# A nanobody against ferredoxin:thioredoxin reductase

The target, ferredoxin:thioredoxin reductase: MSKTKKEKNIEDTRKFVEMVAKKNAWKLTRDVEFLDSIIDGLNANYNRYGYYSCPCRDGDGVKEEDKDIICPCDYCIPDQEEYGHCYCGLYLTQDFYDSGKETQGIPERRPL

The starting nanobody, numbered sequentially along the chain: QVQLVESGGGLVQPGGSLRLSCAASRSISTLKEVGWYRQAPGKERESVASHDVLGGIKYADSVKGRFTISRDNAKNTVYLQMNSLKPEDTAVYYCTTKPFSERELSWGQGTQVTVSS

Predicted complex (target, then binder):
Amino acid sequence: MSKTKKEKNIEDTRKFVEMVAKKNAWKLTRDVEFLDSIIDGLNANYNRYGYYSCPCRDGDGVKEEDKDIICPCDYCIPDQEEYGHCYCGLYLTQDFYDSGKETQGIPERRPL
Amino acid sequence: QVQLVESGGGLVQPGGSLRLSCAASRSISTLKEVGWYRQAPGKERESVASHDVLGGIKYADSVKGRFTISRDNAKNTVYLQMNSLKPEDTAVYYCTTKPFSERELSWGQGTQVTVSS
């Protein structure tokens, strides 16, 4: 059986991001334009690589090497615990969401 | 596609300063990266400075300490402050952006900077 990559559209990707947030009890950024831009990036990466690689990082394009940065990345929970939001600023804790604060650049937690 | 319009170029003596501005046609807060490239006559374009949406800033070694990139999200404007200019800084300077969905940069039309006595 051949392995065939299925193309995703923007709505497929939006549903994916919403499902991830719902399953984890996370909120999505209030900045709708930024949210749409990240969804565009995730969708492009899926169609480019076959998986939702983080659009805020430069992956290798090899799934085994990129596993830690497939959305939601391995660093999402510890970043949210420390800063209230993930590295991309896509996923927020409830408390951060309720605060109304803007997301900011946070240090890269990914090992070298 | 993001449209970019540079301004602020000109002729300046060695040791002088210029501030380049780049007006963007969409909110720069939604772009993965903004930056500046330059191209001297007969040379390839080279990165000068970049500023990602998450706060990361990078400079070419040749301009560190002399050039400063900044952004004003409210004005949709990217700046390049160039101090202590040298003749080797003479080039066309291009404003660049990269949305999250694209791997290729978008480019402005460029502004000429000439450092000469």

All structures and binding effects here are computed, not measured.

## The three binding loops

Design 1. True or false: relative to the starting baseline, S101K with R103Y would favor binding.

Prediction: False; it would strongly disfavor binding. In the baseline's CDR3, S101 rests against target D40 and hydrogen-bonds through its backbone to target R48, while R103 touches target R48 and hydrogen-bonds to Y49. The variant cannot be placed reliably on the target, so its contacts are unknown.

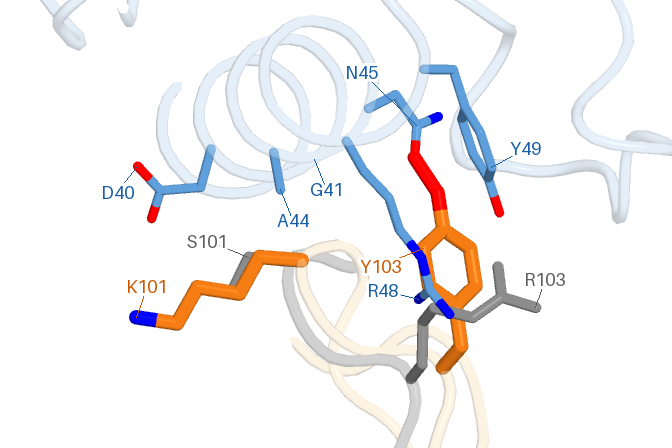
S101K and R103Y near target D40, R48 and Y49, with old side chains gray, new ones orange and target residues blue. Each close-up shows one of several predicted models, with close polar atoms joined by dashes; some don't hold up in repeat predictions, and the text doesn't count them.

Design 2. If the baseline acquires G56H and P99L, which way would binding move?

Prediction: Upward, most likely. In CDR2, G56 has no lasting contact, whereas H56 lies against target Y87, a plausible pairing of rings. CDR3 position 99 makes no stable contact as proline or leucine, and R103 loses its bond to target Y49. Neither mutation can be credited alone, and both join the baseline.

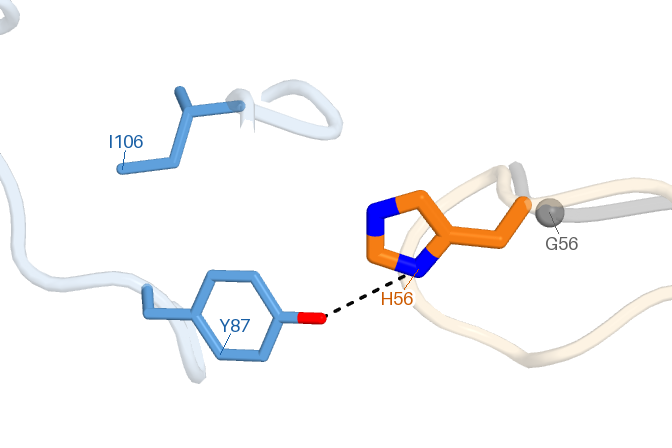
G56H with target Y87 and I106.

Design 3. Does S29R with V34M raise, lower or preserve binding?

Prediction: Raises it. In CDR1, S29 only grazes target E33 and F34, but R29 forms a salt bridge with target D31. A long, positive side chain suits this acidic patch, although V34M, which makes no steady contact before or after, could contribute indirectly. Both mutations carry forward.

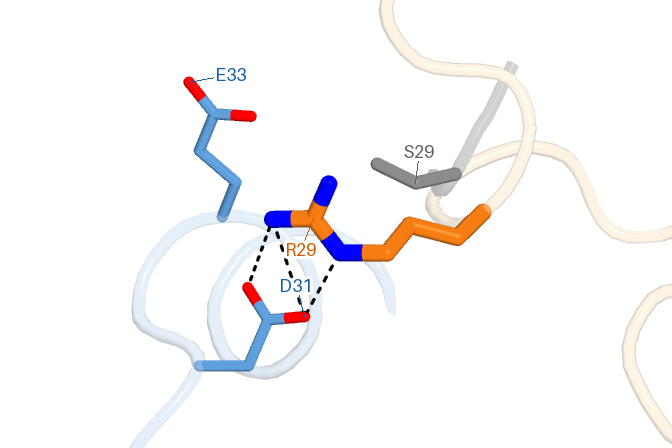
S29R with target D31 and E33.

## CDR1 and CDR3 along the target's helical face

Design 4. Claim: the variant with F100M and S101N binds about as well as the baseline. True or false?

Prediction: False; it binds worse. The binder's F100 nestles among target F34, S37, I38, P55 and C56, and M100 lets go of F34 and P55. N101 keeps the serine's contacts. Thinner hydrophobic packing may be the cost, though the larger residue at 101 could also matter. The baseline stands.

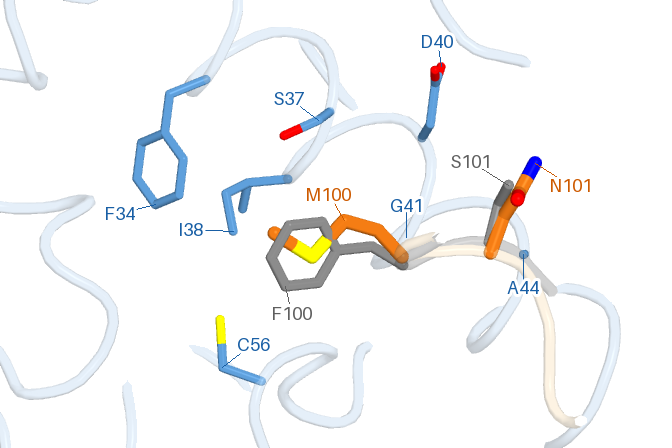
F100M and S101N with target F34, I38, D40 and C56.

Design 5. Does the variant with K32R and R103K gain or lose affinity?

Prediction: Neither; affinity is about unchanged. Like K32, R32 in CDR1 hydrogen-bonds to the target's P55 backbone and pairs with D58, and it also touches C56. K103 stays against target R48 while adding bonds to Y49 and D58, and the binder's K98 reaches D58 too. Both swaps conserve charge, and the added contacts bring no evident benefit. Neither is kept.

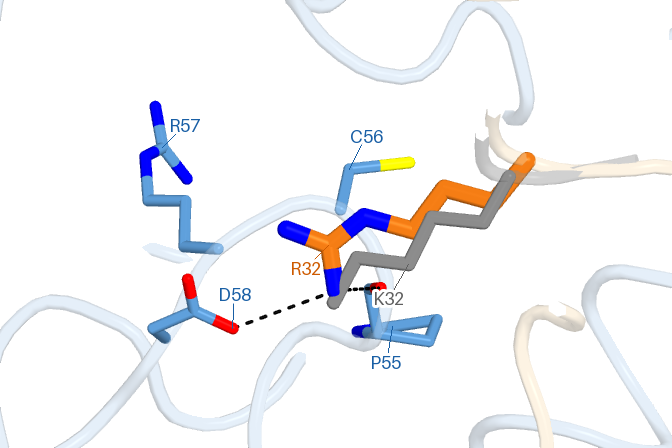
K32R with target P55, C56, R57 and D58.

Design 6. True or false: S27R with R103P strengthens binding.

Prediction: False; binding is essentially unchanged. S27 in CDR1 skims target E33, while R27 forms salt bridges with target D31 and E33. P103 removes a positive charge beside target R48 but gives up most of that contact. The effects may cancel, or both may be small. The baseline stays.

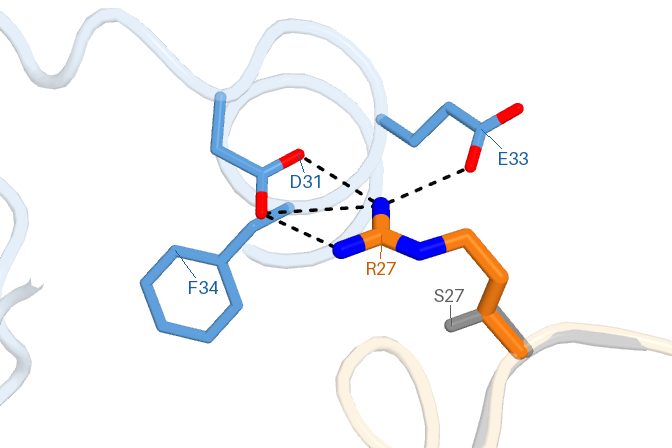
S27R with target D31, E33 and F34.

Design 7. True or false: relative to the baseline, E102Y with R103Y would favor binding.

Prediction: False; it would disfavor binding. In CDR3, E102 brushes target R48, and Y102 has no steady partner. Y103 still leans on R48, without arginine's like charge. Losing an acid near R48, or crowding the loop with two rings, may outweigh that relief. The pair is dropped.

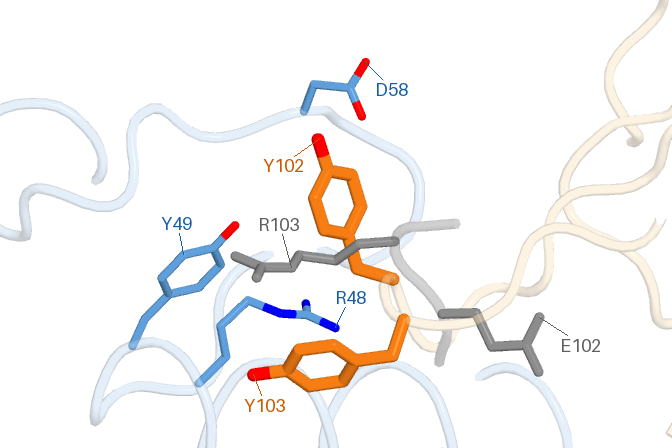
E102Y and R103Y with target R48, Y49 and D58.

Design 8. If the baseline acquires F100L and S101T, which way would binding move?

Prediction: Probably nowhere. L100 retains all of phenylalanine's partners except target F34. T101 keeps the contact with target D40 and the backbone bond to R48, and adds A44. In CDR1, R29 gains target E33 and T30 hydrogen-bonds to S37. A branched hydrophobe and a small hydroxyl side chain seem adequate substitutes, but the baseline is unchanged.

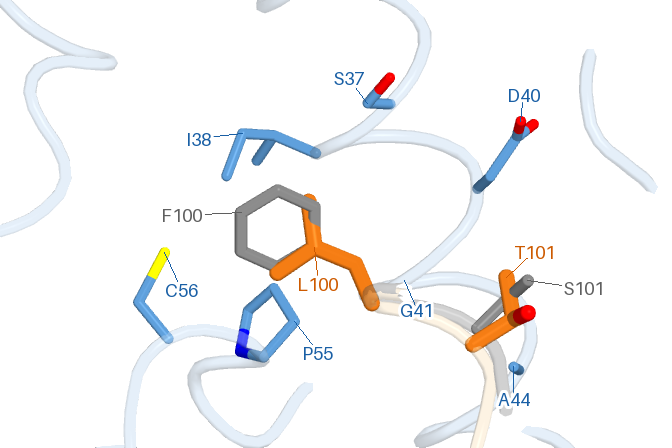
F100L and S101T with target I38, D40, A44 and P55.

Design 9. Does R26Y with F100L raise, lower or preserve binding?

Prediction: Roughly preserves it. R26 in CDR1 only grazes target S37, and Y26 has no lasting contact. L100 again loses target F34, which the binder's T30 now touches, while T30 and S27 hydrogen-bond to target S37 and E33, respectively. This second result with leucine suggests that position 100 need not be aromatic. Neither mutation is adopted.

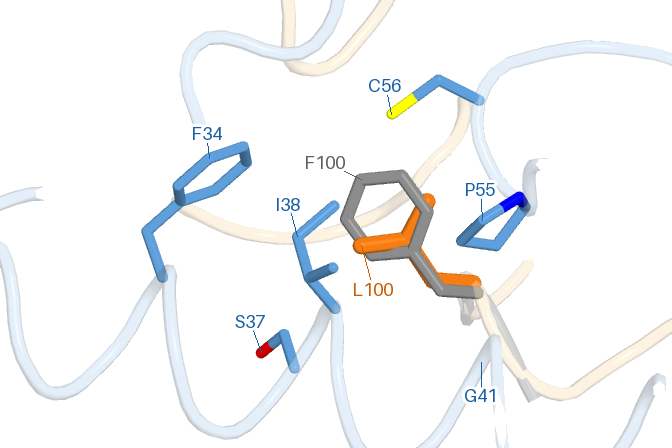
F100L with target F34, S37, I38, P55 and C56.

## Around the target's C56 loop

Design 10. Claim: the variant with L54A and S101M binds about as well as the baseline. True or false?

Prediction: False; it binds worse. In CDR2, L54 lies against target C56 and Y87, whereas A54 meets F34 and C88 and makes a backbone hydrogen bond with G105. M101 keeps its bond to target R48 but leaves D40. Despite new CDR1 contacts, K32 loses its bond to target P55, and F100 loses target F34 and I38. Either mutation might unsettle this central packing, and the baseline remains.

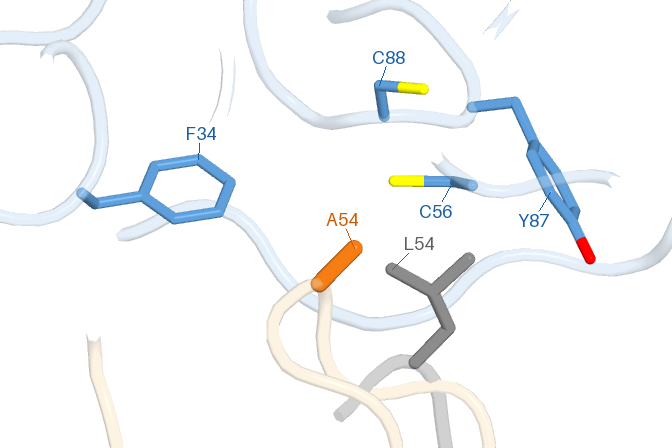
L54A with target F34, C56, Y87 and C88.

Design 11. Does the variant with T30K and K32Y gain or lose affinity?

Prediction: It loses a great deal. In CDR1, K30 touches target E33 as threonine does, without forming a salt bridge. Y32 contacts target C56 and hydrogen-bonds to its backbone, but forfeits lysine's bonds to P55 and D58. Since arginine is tolerated at 32, the missing positive charge is a likely cause, though T30K may share the blame. Both are discarded.

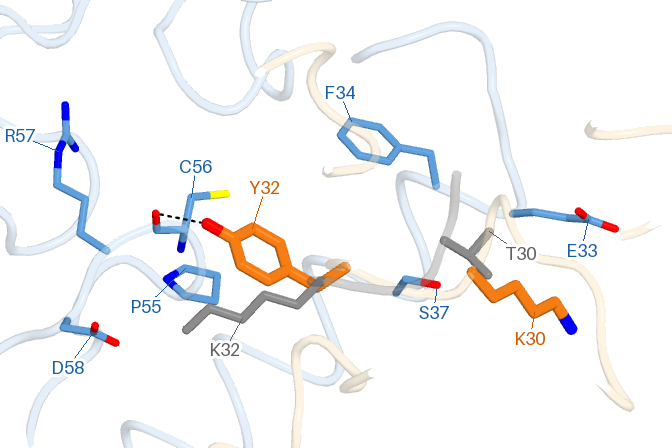
T30K and K32Y with target E33, P55, C56 and D58.

Design 12. True or false: F100W with S101K strengthens binding.

Prediction: False; binding gets much weaker. W100 trades target F34 for G41 and keeps the other partners. K101 holds neither target D40 nor R48, and the binder's K32 loses its salt bridge to target D58. Two larger side chains may push CDR3 out of place, and new contacts from CDR1 and CDR2 do not make up for it. The baseline holds.

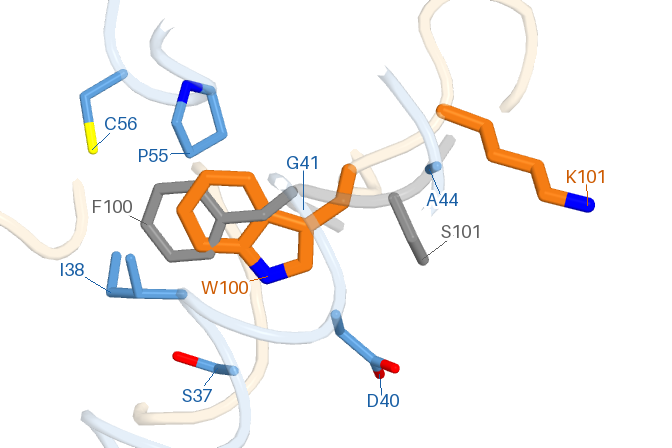
F100W and S101K with target I38, D40, G41 and P55.

## CDR3 beside target R48

Design 13. True or false: relative to the baseline, R29A with R103Y would favor binding.

Prediction: False; it would disfavor binding. A29 gives up the salt bridge to target D31 and only brushes target F34. Y103 stays against target R48 and adds hydrogen bonds to A44 and N45, but the binder's S101 loses its backbone bond to R48. The lost bonds may be worth more than the new ones. Neither mutation is kept.

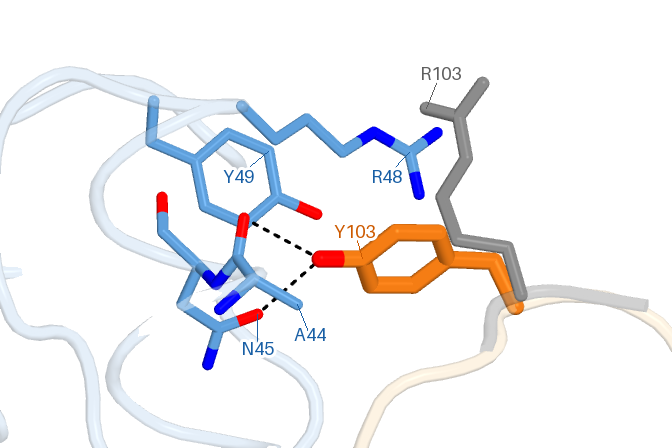
R103Y with target A44, N45, R48 and Y49.

Design 14. If the baseline acquires S101F and E102W, which way would binding move?

Prediction: Sharply downward, most likely. F101 keeps serine's contacts with target D40 and R48, and W102 loses only a glancing touch on R48. These contacts do not explain so large a drop. Bulky rings may simply suit this charged surface poorly. The baseline stays.

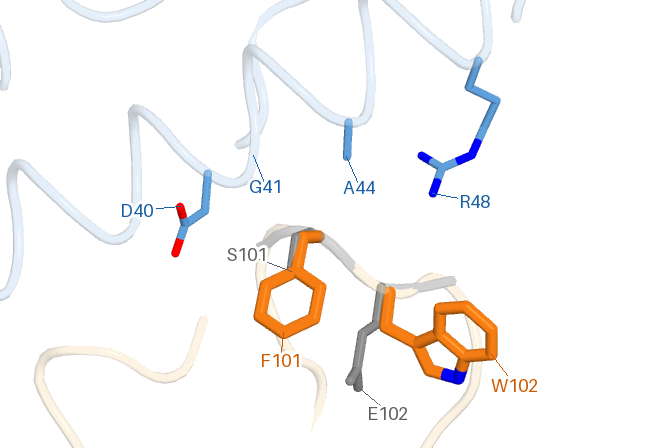
S101F and E102W with target D40, G41, A44 and R48.

Design 15. Does S101P with R103N raise, lower or preserve binding?

Prediction: Lowers it greatly. P101 shifts from target D40 to G41 and A44 and loses the backbone bond to R48. N103 leaves target R48 and just skims D58. The binder's K32 also loses its salt bridge, and F100 loses target F34. Proline restricts the backbone and may reshape CDR3, though its effect is not isolated. The pair is dropped.

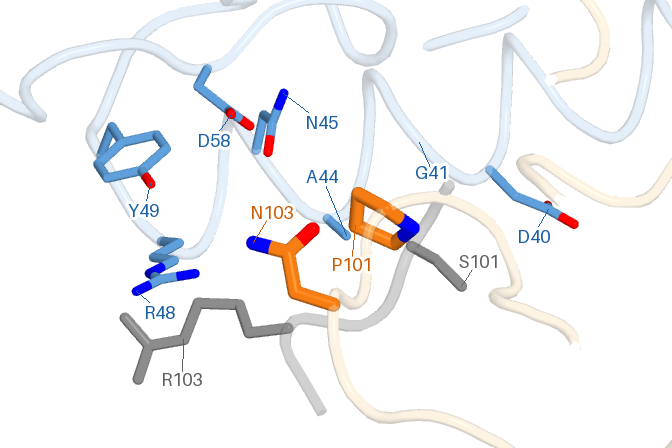
S101P and R103N with target D40, A44, R48 and D58.

Design 16. Claim: the variant with R29I and R103W binds about as well as the baseline. True or false?

Prediction: False; it binds worse. I29 touches target E33 but cannot form a salt bridge with D31. W103 rests on target R48, and the binder's S101 loses its bond to that residue. As in design 13, the charge at 29 disappears while a ring arrives at 103, so their effects cannot be separated. The baseline stands.

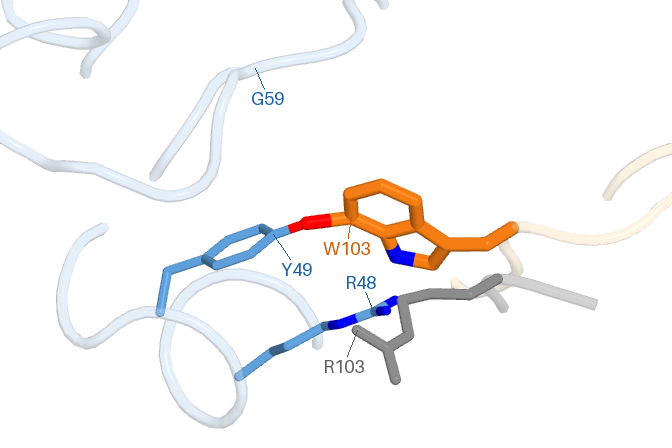
R103W with target R48, Y49 and G59.

## CDR2 and the hydrophobic patch

Design 17. Does the variant with H56G and K58R gain or lose affinity?

Prediction: Neither; affinity is about unchanged. Restoring glycine at binder position 56 removes the contact with target Y87, while nearby position 58 has no steady partner as lysine or arginine. Unless K58R compensates, histidine contributes little here, which hints that P99L mattered in design 2. The baseline keeps H56 and K58.

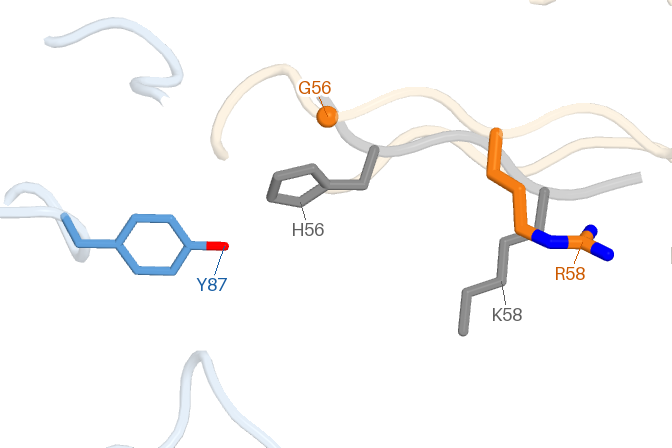
H56G and K58R with target Y87.

Design 18. True or false: T30P with F100R strengthens binding.

Prediction: False; binding gets much weaker. The baseline's T30 touches target E33, and its F100 covers the patch around target F34, I38 and P55. No dependable arrangement emerges for the variant, so its contacts are unknown. Arginine would bring a charge to a largely nonpolar site, and proline could distort CDR1. Neither is adopted.

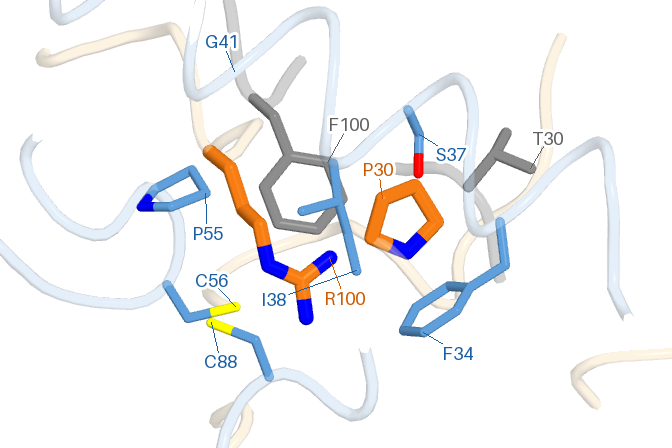
T30P and F100R with target F34, I38, P55 and C56.

## What the target wants

The best design overall is design 3, carrying S29R, V34M, G56H and P99L: QVQLVESGGGLVQPGGSLRLSCAASRSIRTLKEMGWYRQAPGKERESVASHDVLGHIKYADSVKGRFTISRDNAKNTVYLQMNSLKPEDTAVYYCTTKLFSERELSWGQGTQVTVSS

It is predicted to bind far better than the starting nanobody, although its modelled interface is only moderately certain.

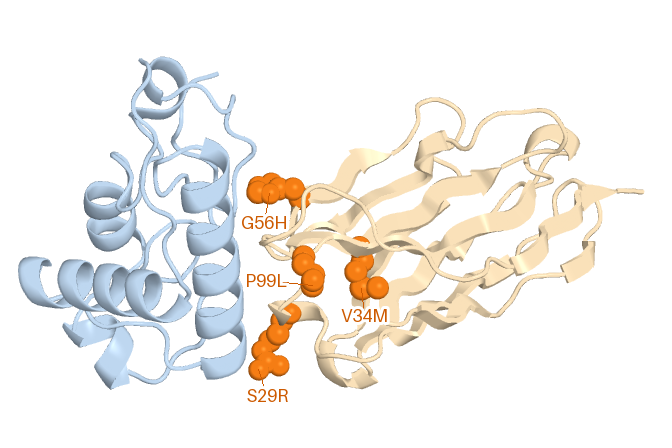
The final complex, with the target pale blue, the binder pale orange and side chains that differ from the start as orange spheres.

The predictions favor a hydrophobic center flanked by charge pairs, though every mutation comes with a partner, so single-position preferences are inferences. Binder position 100 suits phenylalanine or leucine against target I38, P55 and C56, with L54 covering target C56 and Y87 alongside. Position 32 suits lysine or arginine for target D58 and the P55 backbone, and arginine at 29 complements target D31. Position 101 does best as a small serine or threonine beside target D40, its backbone bonded to R48. M34 and L99 are worth retaining despite making no steady contact, while H56 appears optional.

The predictions argue against removing the positive charge at binder positions 29 or 32, shrinking L54, placing methionine, tryptophan or arginine at 100, or putting a larger residue than threonine, or a proline, at 101. Position 103 tolerates arginine, lysine or proline, but every design with an aromatic residue at 102 or 103 is predicted to bind worse.